# Editing a nanobody against demethylmenaquinone methyltransferase

The target, demethylmenaquinone methyltransferase: MSDNKIILPDQASQEQKHVQVRKMFNSISGNYDKLNKVITFGMEKGWKKNVYNLVAAKSPNKILDIATGTGDMLLLFANSKASEIIGTDISEGMLAVAEEKVKQLGLENRIKLDQQDAENLEFPNNTFDAISITYGIRNFENLDKCLQEIYRVTAPGGQLIVLETSVPQNFILKSGHLIYTKWIMPLLSRMFSKDKTAYKYLSKSALNFPYGEALKKRFEQAGYTDVKIMPQFFGASSIYQGIKK

The starting nanobody, numbered sequentially along its chain: ELQLVESGGGLVQAGGSLTVSCAASGRIEDYYQLGWSRQAPGKERELVAGIRYSGRTKYADSVKGRFTISRDNAKNTLYLQMNSLKPEDTAMYYCAAGRVISGRSGFRNDFDYWGQGTQVTVSG

In silico complex, binder last:
């Protein structure tokens, strides 16, 4: 079982997590890209490039990016030969930012955006050769149900690539990581956003989400095989790769 | 190649109800979305109702609350129940199916397969 305390944007609210998460991301969508660059010291671009390289190596034709946010991964996937690249997110505000980027680059015919809930994906079985999730999986309300849906839409021979925060194993790096994520990152987030609750939630959810072997096990329970963990920056983030047989 | 055949159109009095149906030649659950569009004389075709693979539905503002889209996957049939009909609803009604997402909402009038249409005329 996961470490299963449910972290919510507003713990006093009676709304379900996915509703709260949608409202939260709608409120911060205008500044999200700028803040992420500051919080990660710009390193996330390199980790996203590593995700792209893993996806592109198998020459996928149909790519799905779940929790695509402001669309950075979609723009990277446009460098592949895939004929169909689809980004989904629960936040209309995030998708509006992504849509503008796609339009400015003239990529509307290759990159499509759609509002969807990962618990109930709007695609038939076995549709996608590659599915990516970057820094979104910790916000899923029911992780296992979402993974079942993601597995359902993965084509045979297809892959799931997830980039998400993790905790370094080295004691000194772990201590610095915990200090940064618990105390420094929320403070920096307050400097760039008026929605202090949103960025406190993002910091807290990162600390409480399963990582490493615990997350790998959840992928295996959904049906993925050959699940690999590729730590980034000494384990401050990790890339997970799973295959549908 | 999916073939779609509409039926059930006709003349109805304002305020009345009518159900139109669409029989598909193949499995409708293999499609990303299904929908009903309409075209009045001199106007562009507009999407009035859509249903996604998951069963999620969306309606044009002009028909919201009056029209209901539904499907029967076992019969490969799509339905549009139209209540409280107005003269403005007079149009040729087309069944449609799509394999490709178009636009952010996914309920755009850009489908891969279309029926030939059934006429609905609302008098009075």
């Amino acid at each position: 079982m996961s470490d299963n305390k449910i972290i919510l944007p507003d713990q006093a609210s009676q709304e379900q997590k996915h509703v709260q998460v949608r409202k939260m991301f709608n409120s911060i969508s205008g500044n999200y890209d700028k803040l992420n660059k500051v919080i990660t010291f710009g390193m996330e671009k390199g980790w996203k490039k590593n995700v792209y390289n893993l996806v592109a190596a198998k020459s996928p034709n149909k790519i799905l990016d779940i929790a695509t946010g402001t669309g950075d991964m979609l723009l990277l996937f446009a460098n592949s030969k895939a004929s169909e690249i689809i980004g989904t997110d629960i936040s209309e505000g995030m998708l509006a930012v992504a849509e503008e980027k796609v339009k400015q680059l003239g990529l509307e015919n290759r990159i499509k955006l759609d509002q969807q809930d990962a618990e109930n994906l709007e695609f038939p079985n076995n549709t996608f050769d590659a599915i990516s999730i970057t820094y979104g999986i910790r916000n899923f309300e029911n992780l296992d149900k979402c993974l079942q849906e993601i597995y359902r839409v993965t084509a045979p021979g297809g892959q799931l690539i997830v980039l998400e925060t993790s905790v370094p194993q080295n004691f000194i790096l772990k201590s610095g990581h915990l200090i940064y994520t618990k105390w420094i990152m929320p403070l920096l987030s307050r400097m760039f956003s008026k929605d202090k609750t949103a960025y406190k939630y993002l910091s807290k959810s990162a600390l409480n989400f399963p990582y490493g072997e615990a997350l790998k096990k959840r992928f295996e329970q959904a049906g993925y095989t050959d699940v690999k963990i590729m730590p980034q920056f000494f384990g401050a983030s990790s890339i997970y790769q799973g295959i549908k047989k | 190649e999916l073939q779609l055949v509409e039926s059930g159109g006709g003349l109805v009095q304002a305020g009345g109800s009518l159900t139109v149906s669409c029989a598909a030649s193949g499995r409708i659950e293999d499609y990303y979305q299904l929908g009903w569009s309409r075209q009045a004389p001199g106007k562009e075709r507009e999407l009035v109702a859509g249903i996604r693979y998951s069963g999620r539905t969306k309606y044009a503002d002009s028909v919201k609350g009056r029209f209901t889209i539904s499907r029967d996957n076992a019969k490969n049939t799509l339905y549009l129940q139209m209540n409280s009909l107005k003269p403005e609803d007079t149009a040729m009604y087309y069944c449609a199916a799509g394999r490709v997402i178009s636009g952010r909402s996914g309920f755009r009038n850009d489908f891969d397969y279309w029926g030939q249409g059934t006429q609905v005329t609302v008098s009075g």

All structures and outcomes here were computed rather than measured, and real binding may differ.

## Tyr53Asn and Arg104Val

The predicted interaction suffered with Tyr53Asn and Arg104Val, so the starting design remained the parent sequence. Binder Tyr53, in CDR2, had lain against target residues Glu122 to Pro124 and hydrogen-bonded to Asn125 and Arg152. Arg104, in CDR3, had formed a salt bridge with Glu99 on a target helix. The candidate could not be placed reliably, and either loss may have mattered.

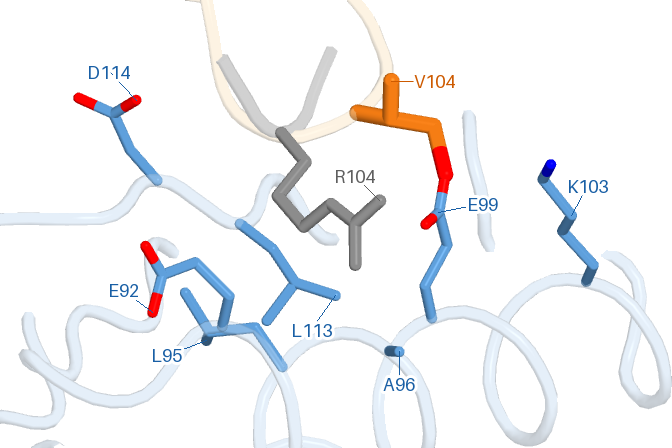
Arg104Val near target Leu95, Ala96 and Glu99, with the old side chain gray, the new one orange and target residues blue. Each close-up shows one of several predicted models, with close polar atoms joined by dashes; only those that persist from model to model count as bonds in the text.

## Asp30Ser and Arg104Gly

In the Asp30Ser and Arg104Gly candidate, the modelled interaction was weakened, and both edits were dropped. Binder Asp30 had only grazed target Pro124, whereas Arg104 had covered target Leu95 and Ala96. Glycine probably left that patch bare and loosened CDR3, although no dependable binding geometry emerged.

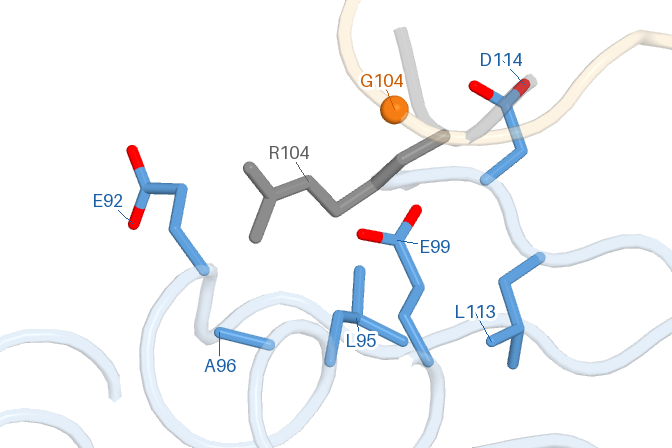
Arg104Gly beside target Leu95, Ala96 and Glu99.

## Tyr32Phe and Ile101Pro

The Tyr32Phe and Ile101Pro candidate was a better predicted binder and became the parent sequence. In CDR1, Phe32 gave up a hydrogen bond to target Asp114 but stayed against Glu122 and Phe123. In CDR3, Pro101 kept isoleucine's contacts with target Ile86, Asp114 and Phe123. Binder Arg104 settled against target Glu99, while binder Tyr53 lost target Arg152. These contacts did not clearly explain the gain; proline may have stiffened the loop in a suitable shape.

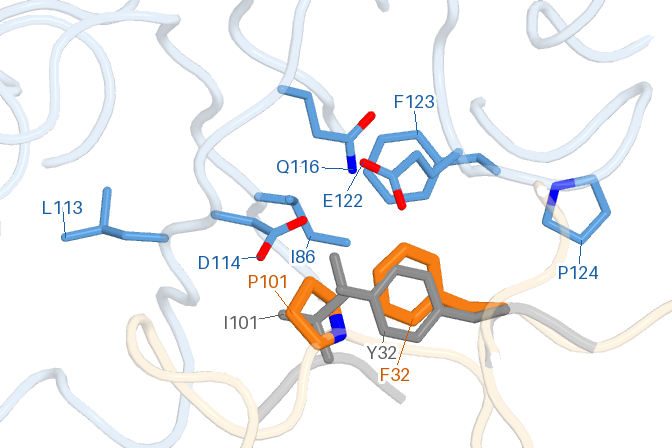
Ile101Pro and Tyr32Phe among target Ile86, Asp114, Glu122 and Phe123.

## Ser54Arg and Pro101Asn

With Ser54Arg and Pro101Asn introduced, predicted affinity fell, and the parent sequence stood. Binder Arg54 exchanged serine's hydrogen bond to target Glu122 for one to the Leu121 backbone and a salt bridge with Glu149, but approached the target's positive Arg152. Binder Asn101 abandoned proline's largely hydrophobic site and merely brushed target Lys112. Repulsion and lost packing may have outweighed the new bonds.

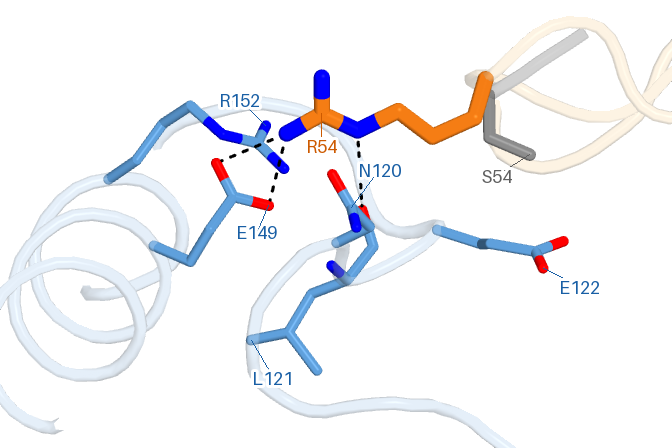
Ser54Arg with target Leu121, Glu122, Glu149 and Arg152.

## Tyr53Pro and Pro101Glu

The Tyr53Pro and Pro101Glu candidate looked like a far worse binder in prediction and was set aside. No credible complex emerged. Proline removed the aromatic ring lying on the target loop around Phe123, and glutamate presumably brought an unwelcome charge beside target Ile86 and the acidic Asp114.

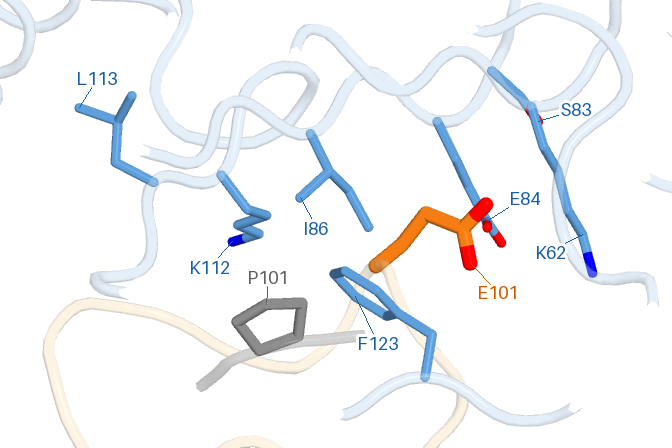
Pro101Glu, laid onto the parent sequence's pose, near target Glu84, Ile86, Lys112 and Phe123.

## Tyr31Leu and Arg104Glu

For Tyr31Leu and Arg104Glu, the predicted outcome was a loss of affinity, and neither was kept. Binder Leu31 skimmed target Pro124 just as tyrosine had. Binder Glu104 lost the packing on target Leu95 and Ala96 and faced Glu99 with a like charge, making it the likelier cause.

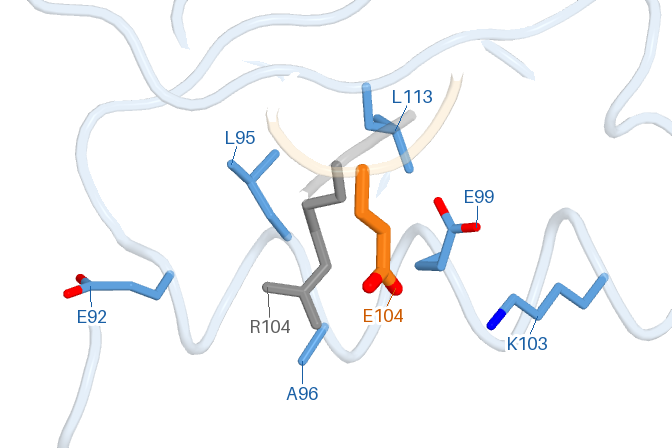
Arg104Glu next to target Leu95, Ala96 and Glu99.

## Glu29Asp and Arg56Phe

The computed interaction suffered greatly with Glu29Asp and Arg56Phe, which were discarded. Binder position 29 lost only a marginal contact with target Pro124. In CDR2, however, both the Arg56 salt bridge and the Ser54 hydrogen bond to target Glu122 disappeared, suggesting that this carboxylate needed polar partners that a phenyl ring could not replace.

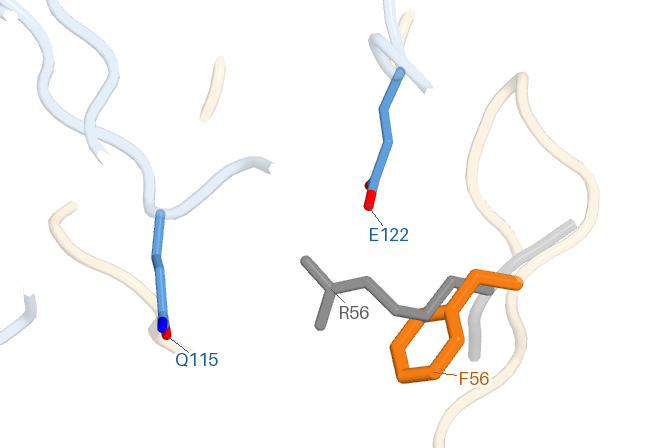
Arg56Phe with target Gln115 and Glu122.

## Val100Thr and Arg104Ile

In the Val100Thr and Arg104Ile candidate, the predicted interaction was strengthened, and both edits entered the parent sequence. Binder Thr100 touched target Glu84 and Ile86 more lightly than valine had. Binder Ile104 surrendered the salt bridge but still rested on target Leu95 and Glu99. Hydrophobic contact may have suited this helix better than an exposed ion pair, although neither edit was tested alone.

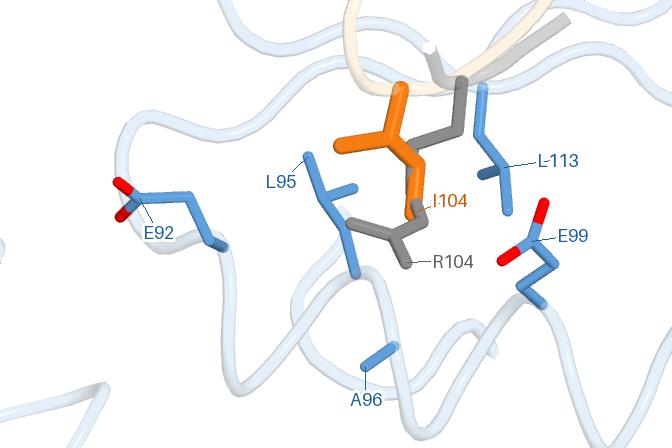
Arg104Ile alongside target Leu95, Glu99 and Leu113.

## Asp30Ser and Phe32Trp

The Asp30Ser and Phe32Trp candidate was a far worse predicted binder than the parent sequence, which was retained. Binder Asp30 had been peripheral, while Phe32 had fitted against target Glu122 and Phe123. The larger indole may have crowded that site, but the candidate's placement was too uncertain to tell.

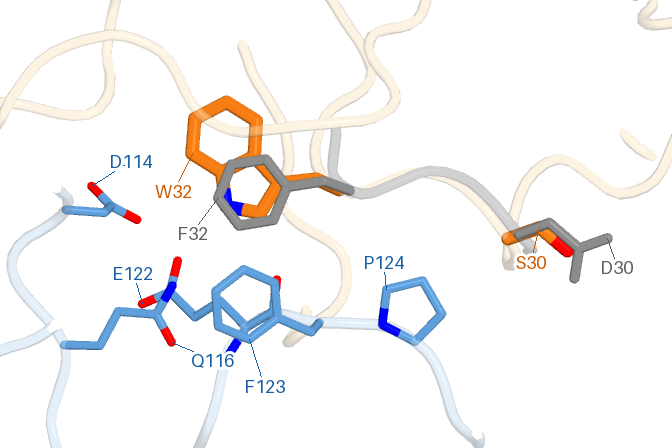
Phe32Trp and Asp30Ser near target Glu122, Phe123 and Pro124.

## Ser105Asn and Arg108Lys

With Ser105Asn and Arg108Lys introduced, predicted affinity rose, giving a new parent sequence. Neither CDR3 position had held a steady contact, and Lys108 still made none. Asn105, however, hydrogen-bonded to target Gln115 and, through its own backbone, to Asp114. Binder Ile104 gained packing and a backbone-to-backbone hydrogen bond with target Leu113, and binder Thr100 settled onto target Ile86. Asparagine plausibly aligned the loop along the target strand.

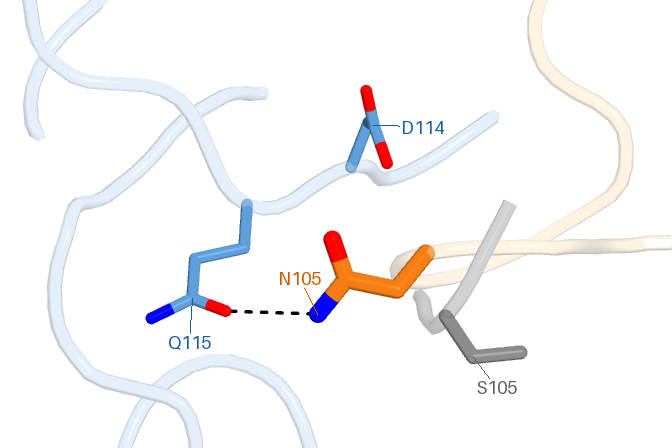
Ser105Asn beside target Asp114 and Gln115.

## Phe32Val and Asn105Gln

The modelled interaction suffered severely with Phe32Val and Asn105Gln, and both were dropped. Binder Val32 reached target Phe123 but no longer Glu122, and binder Tyr53 lost its hydrogen bond to target Asn125. Binder Gln105 kept neither of asparagine's bonds, perhaps because its extra methylene displaced the amide.

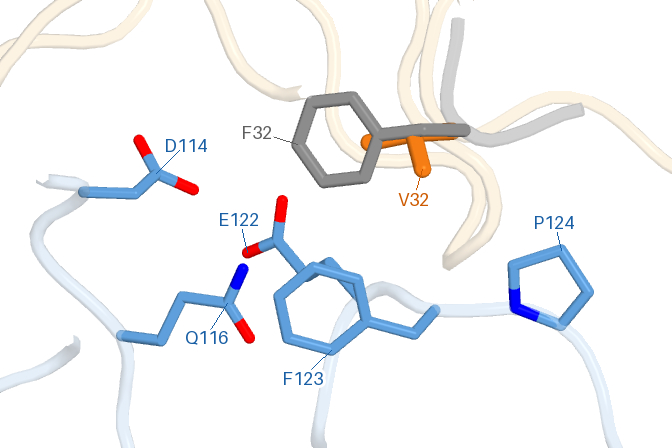
Phe32Val with target Asp114, Glu122 and Phe123.

## Arg99Ser and Asn105Ser

In the Arg99Ser and Asn105Ser candidate, the predicted interaction was weakened, leaving the parent sequence unchanged. Removing binder Arg99 relieved a like-charge approach to target Lys62 but cost a salt bridge with Glu84. Binder Ser105 made no lasting contact, and the backbone bond to target Leu113 vanished, consistent with a loosened CDR3.

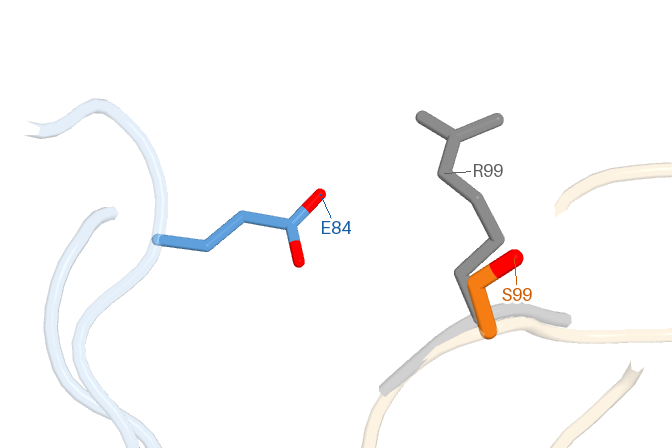
Arg99Ser and target Glu84.

## Tyr31Lys and Pro101Tyr

The Tyr31Lys and Pro101Tyr candidate was predicted to bind far worse and was not pursued. Binder Tyr31 had scarcely met target Pro124, whereas Pro101 had nestled among target Ile86, Asp114 and Phe123. Tyrosine may have been too bulky there, though no trustworthy arrangement emerged to show it.

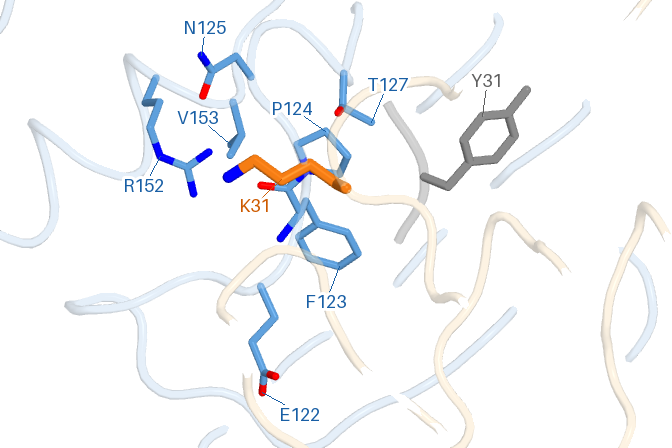
Tyr31Lys, laid onto the parent sequence's pose, near target Pro124, Asn125 and Arg152.

## Phe32Thr and Thr100Arg

With Phe32Thr and Thr100Arg introduced, computed affinity fell, and the parent sequence stood. Binder Thr32 lost contact with target Glu122, which also lost its salt bridge to binder Arg52. Binder Arg100 left target Ile86 and bonded to the Asn109 backbone, bringing its charge close to Lys112. New hydrogen bonds from binder Tyr53 apparently did not compensate.

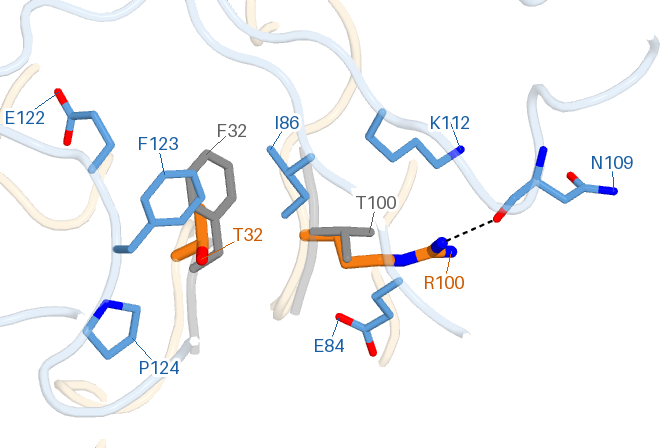
Thr100Arg and Phe32Thr among target Glu84, Asn109, Lys112 and Phe123.

## Arg52Tyr and Tyr53Phe

The Arg52Tyr and Tyr53Phe candidate looked like a much poorer binder when modelled and was discarded. Binder Arg52 had formed salt bridges with target Asp114 and Glu122; neutral tyrosine only grazed the latter. Binder Phe53 preserved the ring's packing but lost the hydrogen bond to target Asn125, and CDR3's backbone bond to target Leu113 also went. Aromatic packing alone seemed insufficient here.

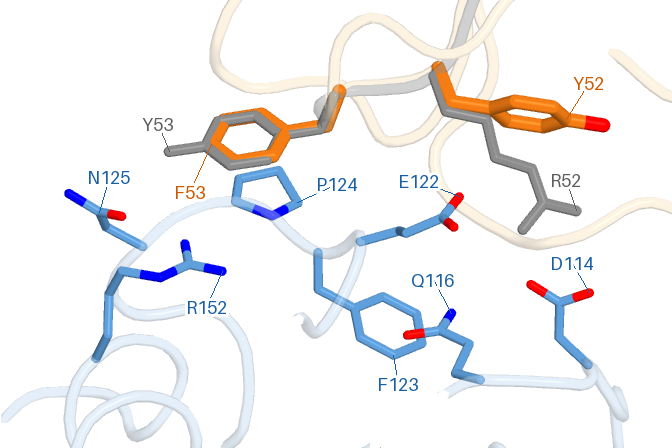
Tyr53Phe and Arg52Tyr near target Asp114, Glu122, Phe123 and Asn125.

## Thr100Ile and Asn105Gly

For Thr100Ile and Asn105Gly, the prediction was a large loss of affinity, and neither was kept. Binder position 100 shifted from target Glu84 and Ile86 to Lys112, which lost its salt bridge with binder Asp110. The hydrogen bonds to target Leu113, Asp114 and Gln115 all disappeared, possibly because glycine made CDR3 too flexible.

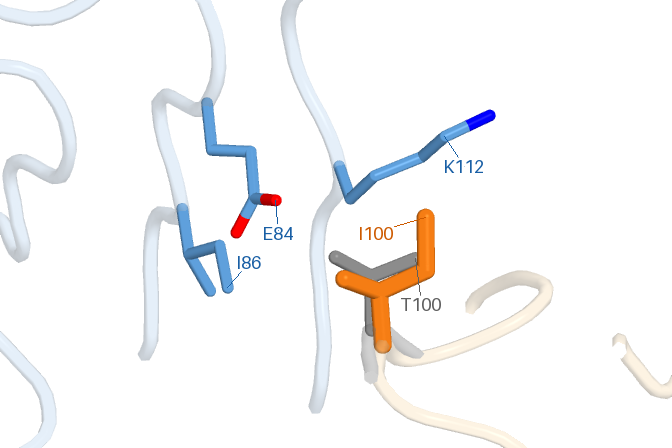
Thr100Ile with target Glu84, Ile86 and Lys112.

## Pro101Met and Asn105Tyr

The predicted interaction suffered heavily with Pro101Met and Asn105Tyr, and both were dropped. Binder Met101 retained proline's partners and added target Lys112, but neighbouring Thr100 lifted off target Glu84 and Ile86. Binder Tyr105 traded asparagine's hydrogen bonds for a glancing contact with target Glu92. The bulkier pair probably disturbed the loop's fit.

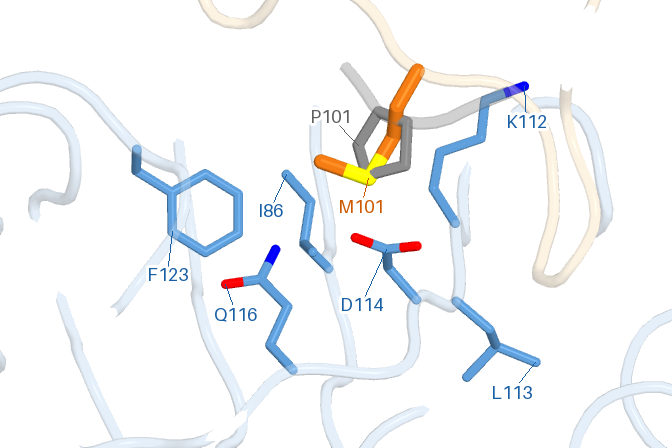
Pro101Met among target Ile86, Lys112, Asp114 and Phe123.

## The resulting design

The best design carried Tyr32Phe, Val100Thr, Ile101Pro, Arg104Ile, Ser105Asn and Arg108Lys. It was predicted to bind far better than the starting nanobody, with a confidently modelled interface.

Its sequence: ELQLVESGGGLVQAGGSLTVSCAASGRIEDYFQLGWSRQAPGKERELVAGIRYSGRTKYADSVKGRFTISRDNAKNTLYLQMNSLKPEDTAMYYCAAGRTPSGINGFKNDFDYWGQGTQVTVSG

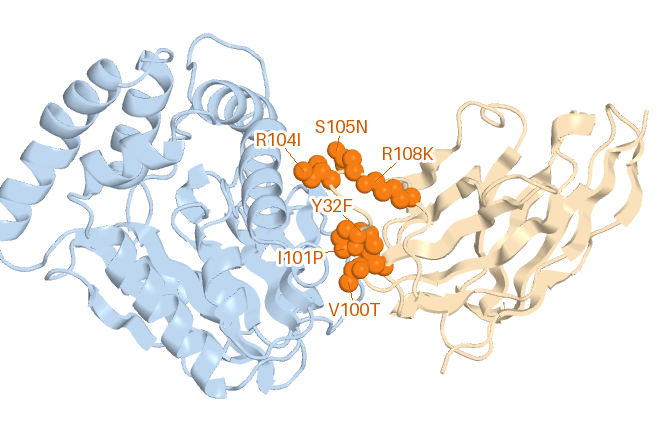
The whole final complex, with the target pale blue, the binder pale orange and side chains that differ from the start as orange spheres.

## What the predictions favored

Because edits came in pairs, preferences at single positions remained inferences. Around target Glu122, the predictions favored positive and polar partners: binder Arg52, which also reached target Asp114, together with binder Ser54 and Arg56. The same target loop suited the aromatic rings of binder Phe32 and Tyr53, the latter also bonding to target Asn125.

In CDR3, they favored compact Thr100 and Pro101 over target Ile86, hydrophobic Ile104 against target Leu95 and Leu113, and the short amide of Asn105 along the target strand. Binder Arg99 and Asp110 supplied complementary charges for target Glu84 and Lys112.

The predictions disfavored candidates that removed a CDR2 arginine or the ring at binder position 53, put tryptophan or a small residue at 32, placed a polar or long side chain at 101, or replaced Asn105. They also disfavored those bringing new like charges beside target Glu99, Lys112 or Arg152.